The target is a Nudix hydrolase domain-containing protein.

Target sequence: MPSLERARPPTLIDFVWRMVLRLGYRFARVWWHLRRPRHEGALVAIYVGQSLLLVKSSYRPEWNFPGGSIEPGEAPDAAARRELEEEIGLSSYTLRAVGTVCGSWEGRRDRVHFFELHLDHLPELRLDNREIVAAHLASPEELRDIVLTGAVVDYLGKKLCSQ

Starting minibinder sequence: GKEILDKLAKEAIKLFIKLYKLDQKEYKTKNVKDYFKLLRKIDKEAEKLVNIKVIYFVYLIYYLKNQ

Predicted structure:
Amino acid sequence: MPSLERARPPTLIDFVWRMVLRLGYRFARVWWHLRRPRHEGALVAIYVGQSLLLVKSSYRPEWNFPGGSIEPGEAPDAAARRELEEEIGLSSYTLRAVGTVCGSWEGRRDRVHFFELHLDHLPELRLDNREIVAAHLASPEELRDIVLTGAVVDYLGKKLCSQ
Amino acid sequence: GKEILDKLAKEAIKLFIKLYKLDQKEYKTKNVKDYFKLLRKIDKEAEKLVNIKVIYFVYLIYYLKNQ
């Protein structure tokens, strides 16, 4: 499997949606700084050997783990599994809960539930081409040079509390 | 005026086309370091377009209110 996975060639509609999402993200960040809402998310650290799977969102420069918002009434592990399928096309995996990180990296009051998945090989990925435009299996050396979201930085710094 | 809105619209179209071309190039880029550089360029140019759209919207509202 190549260490750099890309979405299929984007259509004009995919490109337009990427621009809409970037504009929406700009307004969302203003709202988050003003209202400081509570937010819960789920992220999955997918390991292949010592390498970690990163995904690149269309609307921000930081690379992240696959994952997203936990919906109302949704268990964190269910959210993690749903997001893996939606964002990168992975399903039917058992995820190990490893704790949470709390912070306010973008204005809102975030609690992020982290899960781990260890694979022998990275399977074929399917990216949605609108929110997630690339995936990269990053070596530990590469991680130093990649701009990561605050939640992932804190995860790597072992700032997790017990589940 | 209306001239400012026309200038902003033309600049926005120019950036939109540039970004679409960069987005197509992103798909073709194989080297990991070149890819990261391309993504940073795309993010930078996309922010310029977002800024122009915000400015255009503000000027449009001002123009319509002062007719």

Nothing here is measured in an experiment: all structures and effects on binding are computed predictions.

## Variant 1: Phe16 to Met

Phe16, in the binder's first helix, rests against target Leu12 and Phe15. Mutating it to Met is predicted to be helpful, and this variant becomes the parent, the design on which further mutations are made.

Met16 only grazes target Phe15. Elsewhere, binder Leu19 and Leu49 reach target Met19 and binder Val50 reaches target Leu23, while binder Asp43 loses its salt bridge to target Arg22. A flexible side chain may let both helices settle better against the target.

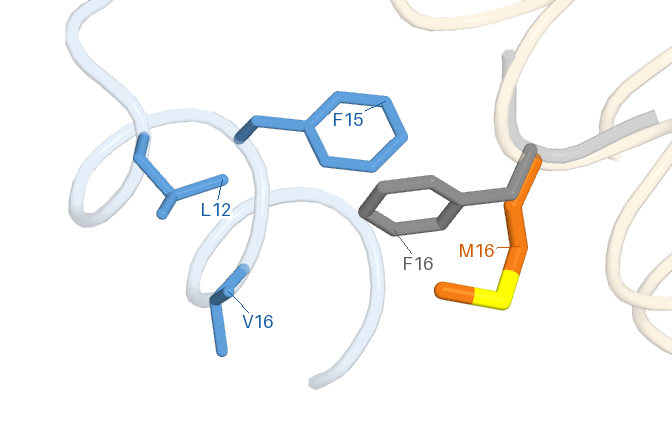
Phe16 to Met beside target Leu12, Phe15 and Val16, with the old side chain gray, the new one orange and target residues blue. The close-ups each come from a single predicted structure, whose polar contacts are dashed; a bond that most other predictions lack is treated as absent in the text.

## Variant 2: Leu39 to Phe

Leu39, in the binder's second helix, lies against target Lys56 and Trp63. With Phe here, the design is less likely to bind, by the model, so Leu stays.

The ring adds contacts with target Val133 and Ala134, and binder Asp43 regains target Arg22. However, binder Leu19 leaves target Met19, and binder Glu26 loses its salt bridge to target Arg18. The extra bulk may shift the binder at the first helix's expense.

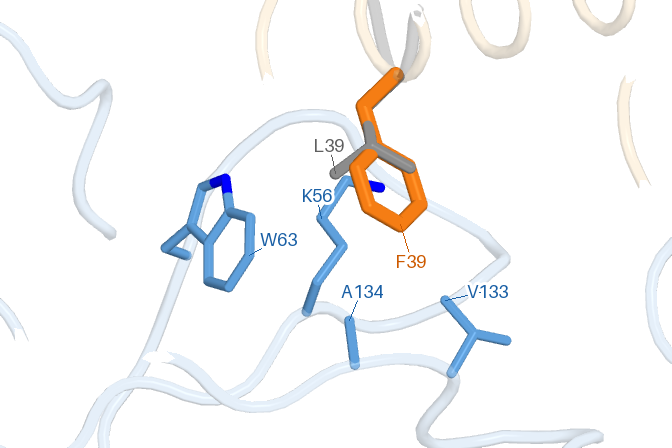
Leu39 to Phe, with target Lys56, Trp63, Val133 and Ala134.

## Variant 3: Asn51 to Gln

Asn51, further along the binder's second helix, hydrogen-bonds to target Arg26. Lengthening it to Gln is predicted to be very harmful, and the parent is kept.

The model cannot place this variant reliably, so its contacts are unknown. Gln carries the same amide one carbon further out, which suggests that reach matters here as well as chemistry.

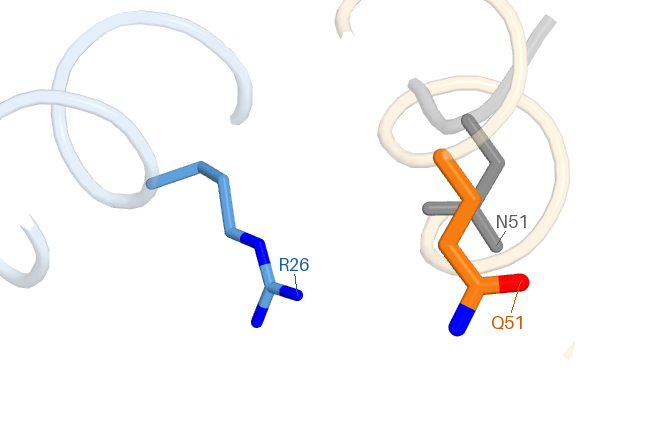
Asn51 to Gln, with target Arg26.

## Variant 4: Asp23 to Glu and Ile42 to Tyr

Binder Asp23, in the first helix, forms a salt bridge with target Arg18, while binder Ile42, in the second, just brushes target Arg22. Together the mutations are predicted to be helpful, and both enter the parent.

Glu23 keeps the bridge and also lies against target Phe15 and Arg18, and Tyr42 meets target Met19. Binder Asp43 and Glu47 gain bridges to target Arg22, though binder Glu26 loses target Arg18 and binder Leu19 loses target Met19. The longer side chains probably fill the interface better, but neither can be credited alone.

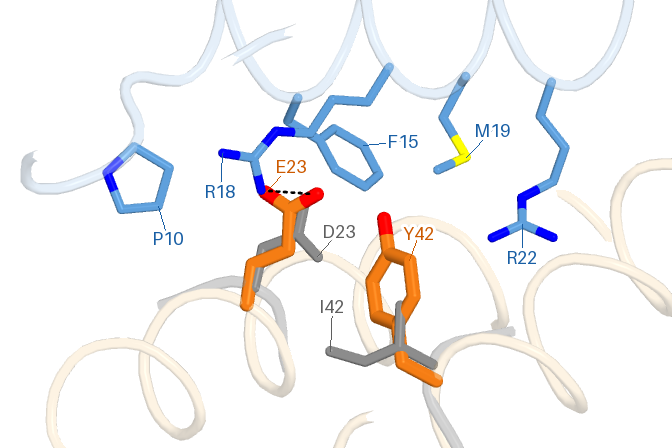
Asp23 to Glu and Ile42 to Tyr, with target Pro10, Phe15, Arg18, Met19 and Arg22.

## Variant 5: Val50 to Ile

Val50, in the binder's second helix, sits against target Arg22 and Arg26. The Ile variant is more likely to bind, by the model, and becomes the parent.

Ile50 contacts both arginines and target Leu23. Its extra carbon plausibly fills the space between that leucine and the arginines' nonpolar stems, while preserving the branched shape of Val.

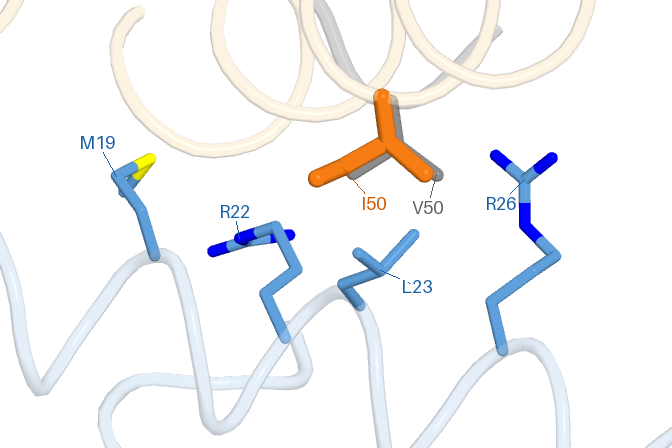
Val50 to Ile, with target Met19, Arg22, Leu23 and Arg26.

## Variant 6: Asp43 to Pro

Asp43, in the binder's second helix, forms salt bridges with target Arg22 and Lys56 and touches target Pro61. Pro is predicted to be very harmful here and is dropped.

No dependable binding arrangement emerges. Proline lacks the backbone NH needed for helical hydrogen bonding, so it may distort the helix that presents much of the interface.

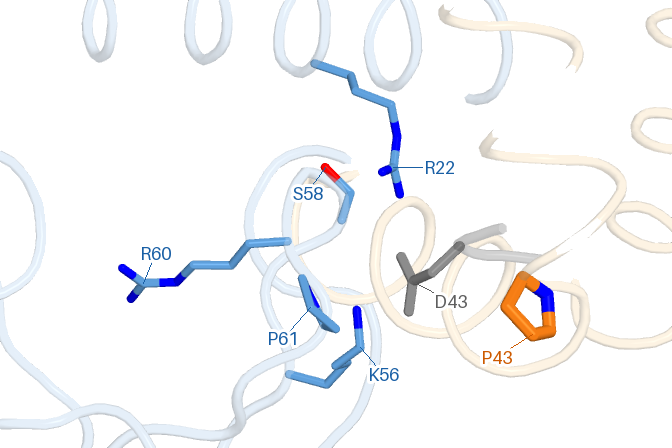
Asp43 to Pro, laid onto the parent's pose, with target Arg22, Lys56 and Pro61.

## Variant 7: Tyr27 to Glu and Val32 to Phe

Tyr27, late in the binder's first helix, lies along target loop residues Arg6, Arg8, Pro9 and Pro10, and its backbone hydrogen-bonds to Arg6. Binder Val32, in the second helix, touches target Leu4 and His136. By the model, the double mutant is far less likely to bind, and neither mutation is kept.

Glu27 retains only the backbone bond and target Pro9. Binder Tyr20 loses target Leu12, and binder Gln24 loses its hydrogen bond to target Pro10. Phe32 adds target Trp63 and Ile146. Poorer packing along the loop is a plausible cause, though Phe32 may contribute.

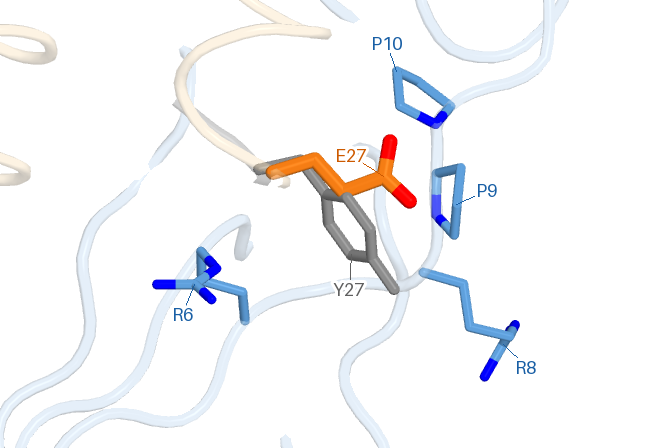
Tyr27 to Glu, with target Arg6, Arg8, Pro9 and Pro10.

## Variant 8: Asp43 to Leu

Leu replaces the binder aspartate that bridges target Arg22 and Lys56 beside Pro61. The mutation is predicted to be strongly harmful, so the parent stands.

The binder's placement becomes uncertain. Leu suits helices well, so the likelier problem is a bulky, nonpolar side chain crowded among charged target groups.

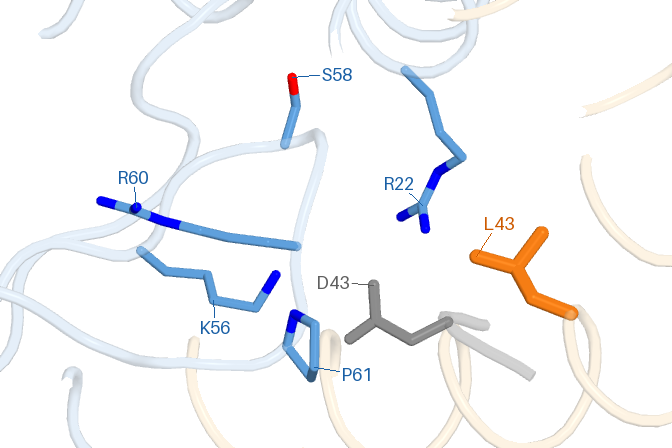
Asp43 to Leu, laid onto the parent's pose, with target Arg22, Lys56 and Pro61.

## Variant 9: Asp43 to Gly

This mutation removes the binder side chain facing target Arg22, Lys56 and Pro61 altogether. It is predicted to be harmless, but brings no gain, and the parent keeps Asp.

Gly43 makes only glancing contact with target Arg22, so the salt bridges at this position appear dispensable. Pro and Leu probably suffer from what they introduce, backbone strain or greasy bulk, more than from the missing charge.

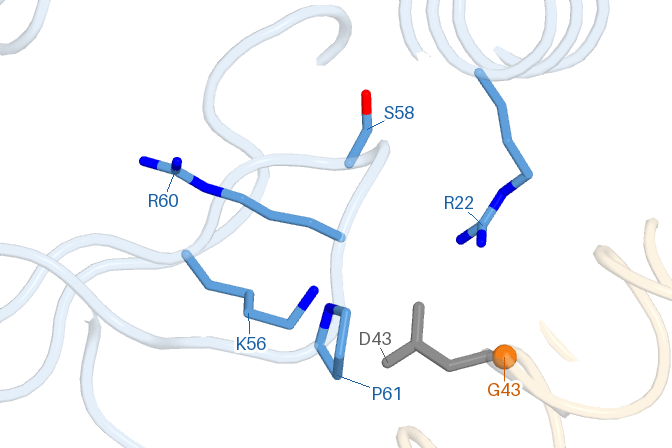
Asp43 to Gly, with target Arg22, Lys56, Ser58, Arg60 and Pro61.

## Variant 10: Glu23 to Val

Glu23, in the binder's first helix, leans on target Phe15 and pairs with target Arg18. The Val variant is about as likely to bind as the parent, by the model, and Glu is retained.

Val23 gives up the salt bridge and contacts target Pro10 and Phe15. Binder Gln24 loses its hydrogen bond to target Pro10, and binder Tyr27 and Leu49 lose some packing. Nonpolar contact at position 23 may offset these losses.

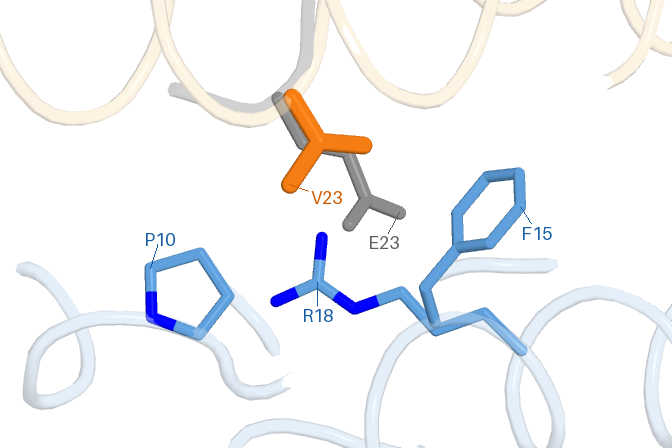
Glu23 to Val, with target Pro10, Phe15 and Arg18.

## Variant 11: Tyr27 to Trp and Tyr42 to Phe

Binder Tyr27 lines the target loop from Arg6 to Pro10, and binder Tyr42 touches target Met19. This pair of aromatic swaps is predicted to be harmful, and both tyrosines stay.

Trp27 keeps the same loop partners, Phe42 adds target Phe15, and binder Glu23 gains target Pro10, while binder Tyr35 loses target Trp63. That loss may matter, but the contacts do not clearly explain the outcome or single out either mutation.

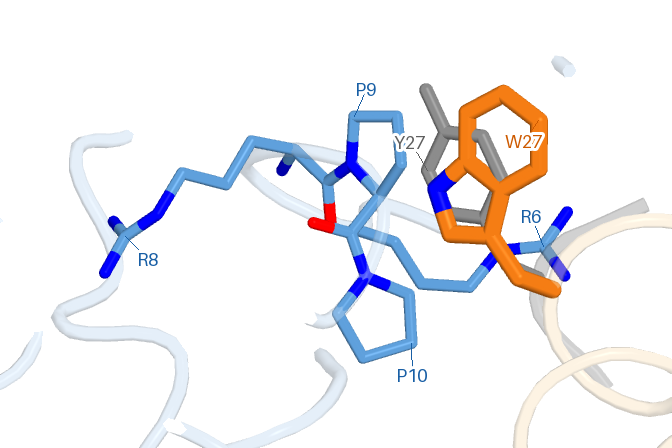
Tyr27 to Trp, with target Arg6, Arg8, Pro9 and Pro10.

## Variant 12: Ala46 to Lys and Ile50 to Asp

Ala46 and Ile50 sit a turn apart on the binder's second helix. Both touch target Arg22, and Ile50 also meets target Leu23 and Arg26. The variant is much less likely to bind, by the model, and is set aside.

Its pose is too uncertain to read. Lys46 would put a long, positive side chain beside target Arg22, and Asp50 would remove nonpolar packing. Either or both could be responsible.

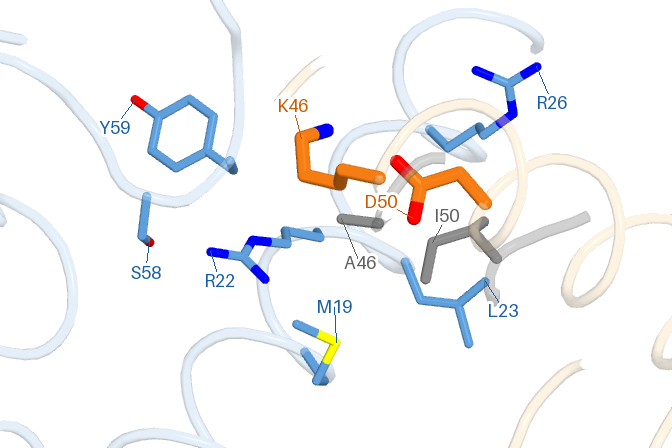
Ala46 to Lys and Ile50 to Asp, with target Met19, Arg22, Leu23 and Arg26.

## Variant 13: Glu26 to Arg and Ala46 to Ser

Binder Glu26, in the first helix, hydrogen-bonds through its backbone to target Arg6, and binder Ala46 rests on target Arg22. The combination is predicted to be very harmful, leaving the parent unchanged.

The model finds no trustworthy placement. Arg26 on the binder might be repelled by nearby target Arg18, while Ser46 is more polar and less favorable to a helix than Ala. Their effects cannot be separated.

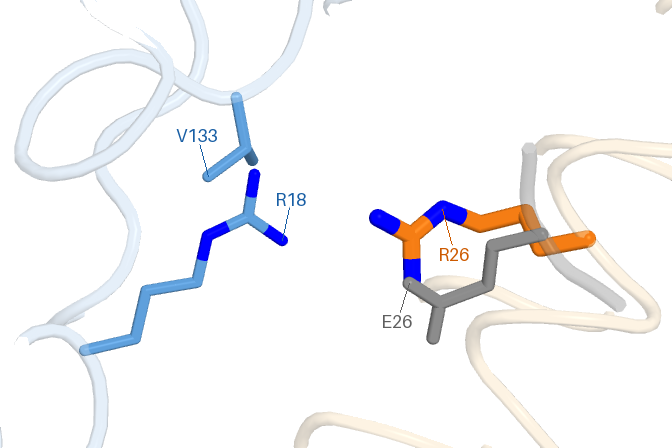
Glu26 to Arg, with target Arg18 and Val133.

## Variant 14: Glu47 to Gln

Glu47, in the binder's second helix, forms salt bridges with target Arg22 and Arg26. Gln makes the design less likely to bind, by the model, so Glu stays.

Gln47 scarcely contacts either arginine. Since Gln is nearly the same size as Glu, the negative charge is probably what counts here.

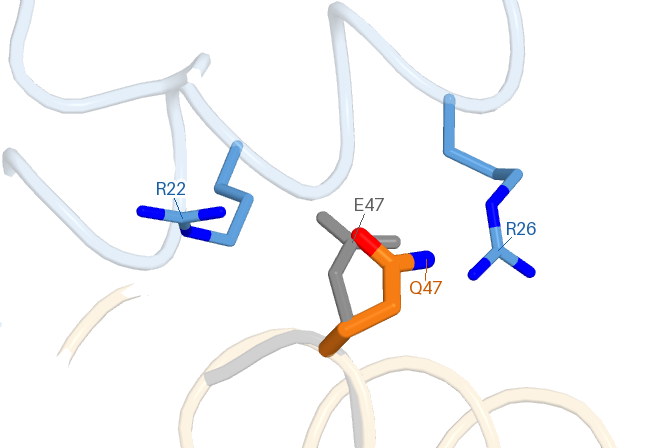
Glu47 to Gln, with target Arg22 and Arg26.

## Variant 15: Lys53 to Val

Lys53, in the binder's second helix, has no lasting contact with the target. The mutation to Val is predicted to be helpful and joins the parent.

Val53 makes no consistent contact either, but binder Tyr20 now reaches target Thr11 and binder Glu23 reaches target Pro10. The effect seems indirect, and the contacts do not reveal how it arises.

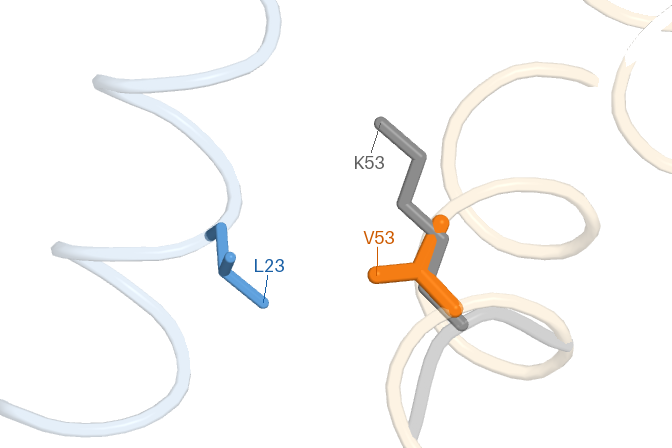
Lys53 to Val, with target Leu23.

## Variant 16: Tyr27 to Thr

Binder Tyr27, which spans target Arg6, Arg8, Pro9 and Pro10, is now mutated alone. Thr is predicted to be harmful and is not carried forward.

Thr27 keeps the backbone hydrogen bond to target Arg6 but packs only against target Pro9. Binder Tyr20 and Glu23 lose target Phe15, and Tyr20 also loses target Thr11. The tyrosine ring likely both covers the loop and helps seat the first helix.

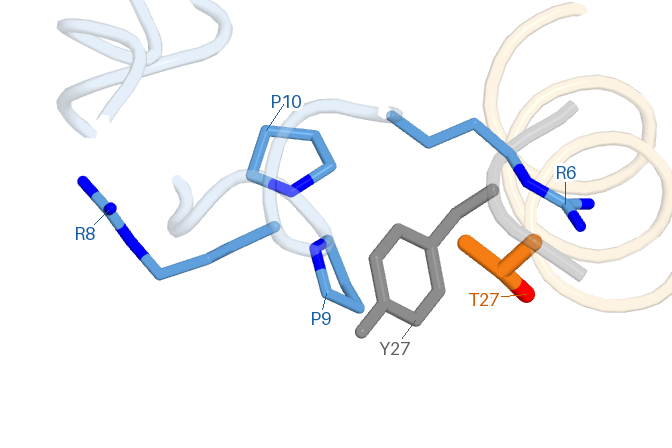
Tyr27 to Thr, with target Arg6, Arg8, Pro9 and Pro10.

## Variant 17: Tyr27 to Arg and Leu39 to Phe

In the parent, Tyr27 covers the same target loop, and Leu39 contacts target Lys56 and Trp63. With both mutated, the design is less likely to bind, by the model, and the parent is kept.

Arg27 hydrogen-bonds to the backbone of target Ala7 and Arg8 and touches Pro9, but brings its positive charge close to target Arg6. Phe39 adds target Arg6 and Ala134, while binder Tyr20 and Glu23 lose target Phe15. Repulsion may contribute, but Phe39 alone is unfavorable in an earlier parent, so Arg27 need not be the cause.

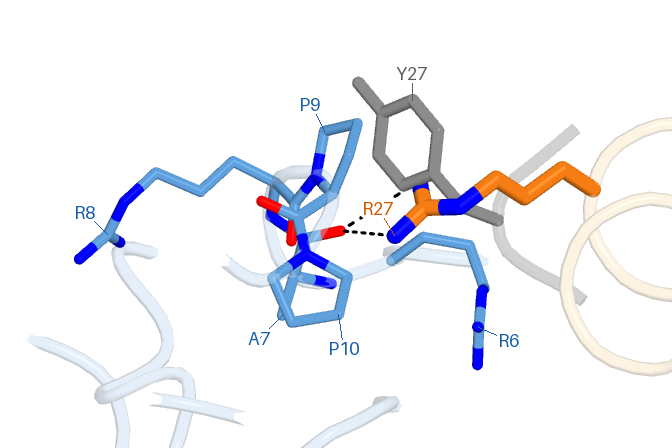
Tyr27 to Arg, with target Arg6, Ala7, Arg8, Pro9 and Pro10.

## What the predictions favor

The best design is variant 15, which carries Phe16 to Met, Asp23 to Glu, Ile42 to Tyr, Val50 to Ile and Lys53 to Val. By the model, it is far more likely to bind than the starting design, and its interface is confidently predicted.

Final sequence: GKEILDKLAKEAIKLMIKLYKLEQKEYKTKNVKDYFKLLRKYDKEAEKLINIVVIYFVYLIYYLKNQ

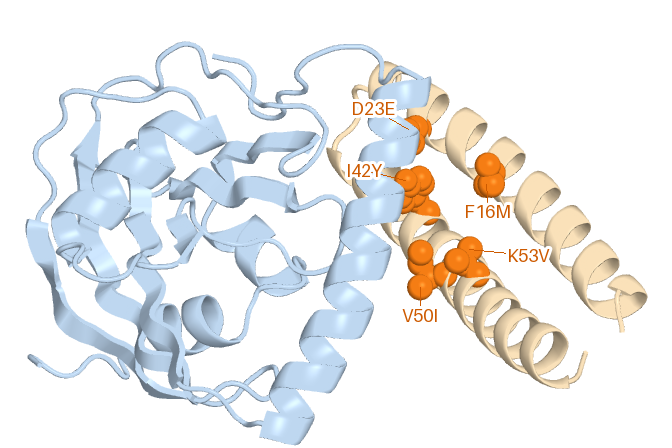
The final complex, with the target pale blue, the binder pale orange and side chains that differ from the start as orange spheres.

On the binder's first helix, the predictions favor Tyr27 along the target loop from Arg6 to Pro10. Every variant replacing it fares worse, though only Thr is tested alone. Binder Met16, Leu19, Tyr20 and Glu23 gather around target Phe15, with Met preferred to Phe at 16, and Val about as good as Glu at 23.

On the second helix, they favor answering target Arg22, Leu23 and Arg26 with a negative charge at 47, nonpolar Ile at 50 and the short amide of Asn at 51. Small Ala46 is best retained, although its replacements are tested only in pairs. Binder Tyr35, Phe36 and Leu39 cover target Trp63, and binder Tyr42 and Leu49 cover target Met19. Val is preferred to Lys at 53 despite making no steady contact.

Position 43 accepts Asp or Gly, but the predictions argue against Pro or Leu there, Phe at 39, and Gln at 47 or 51. More tentatively, they also disfavor new positive charges near the target's arginines.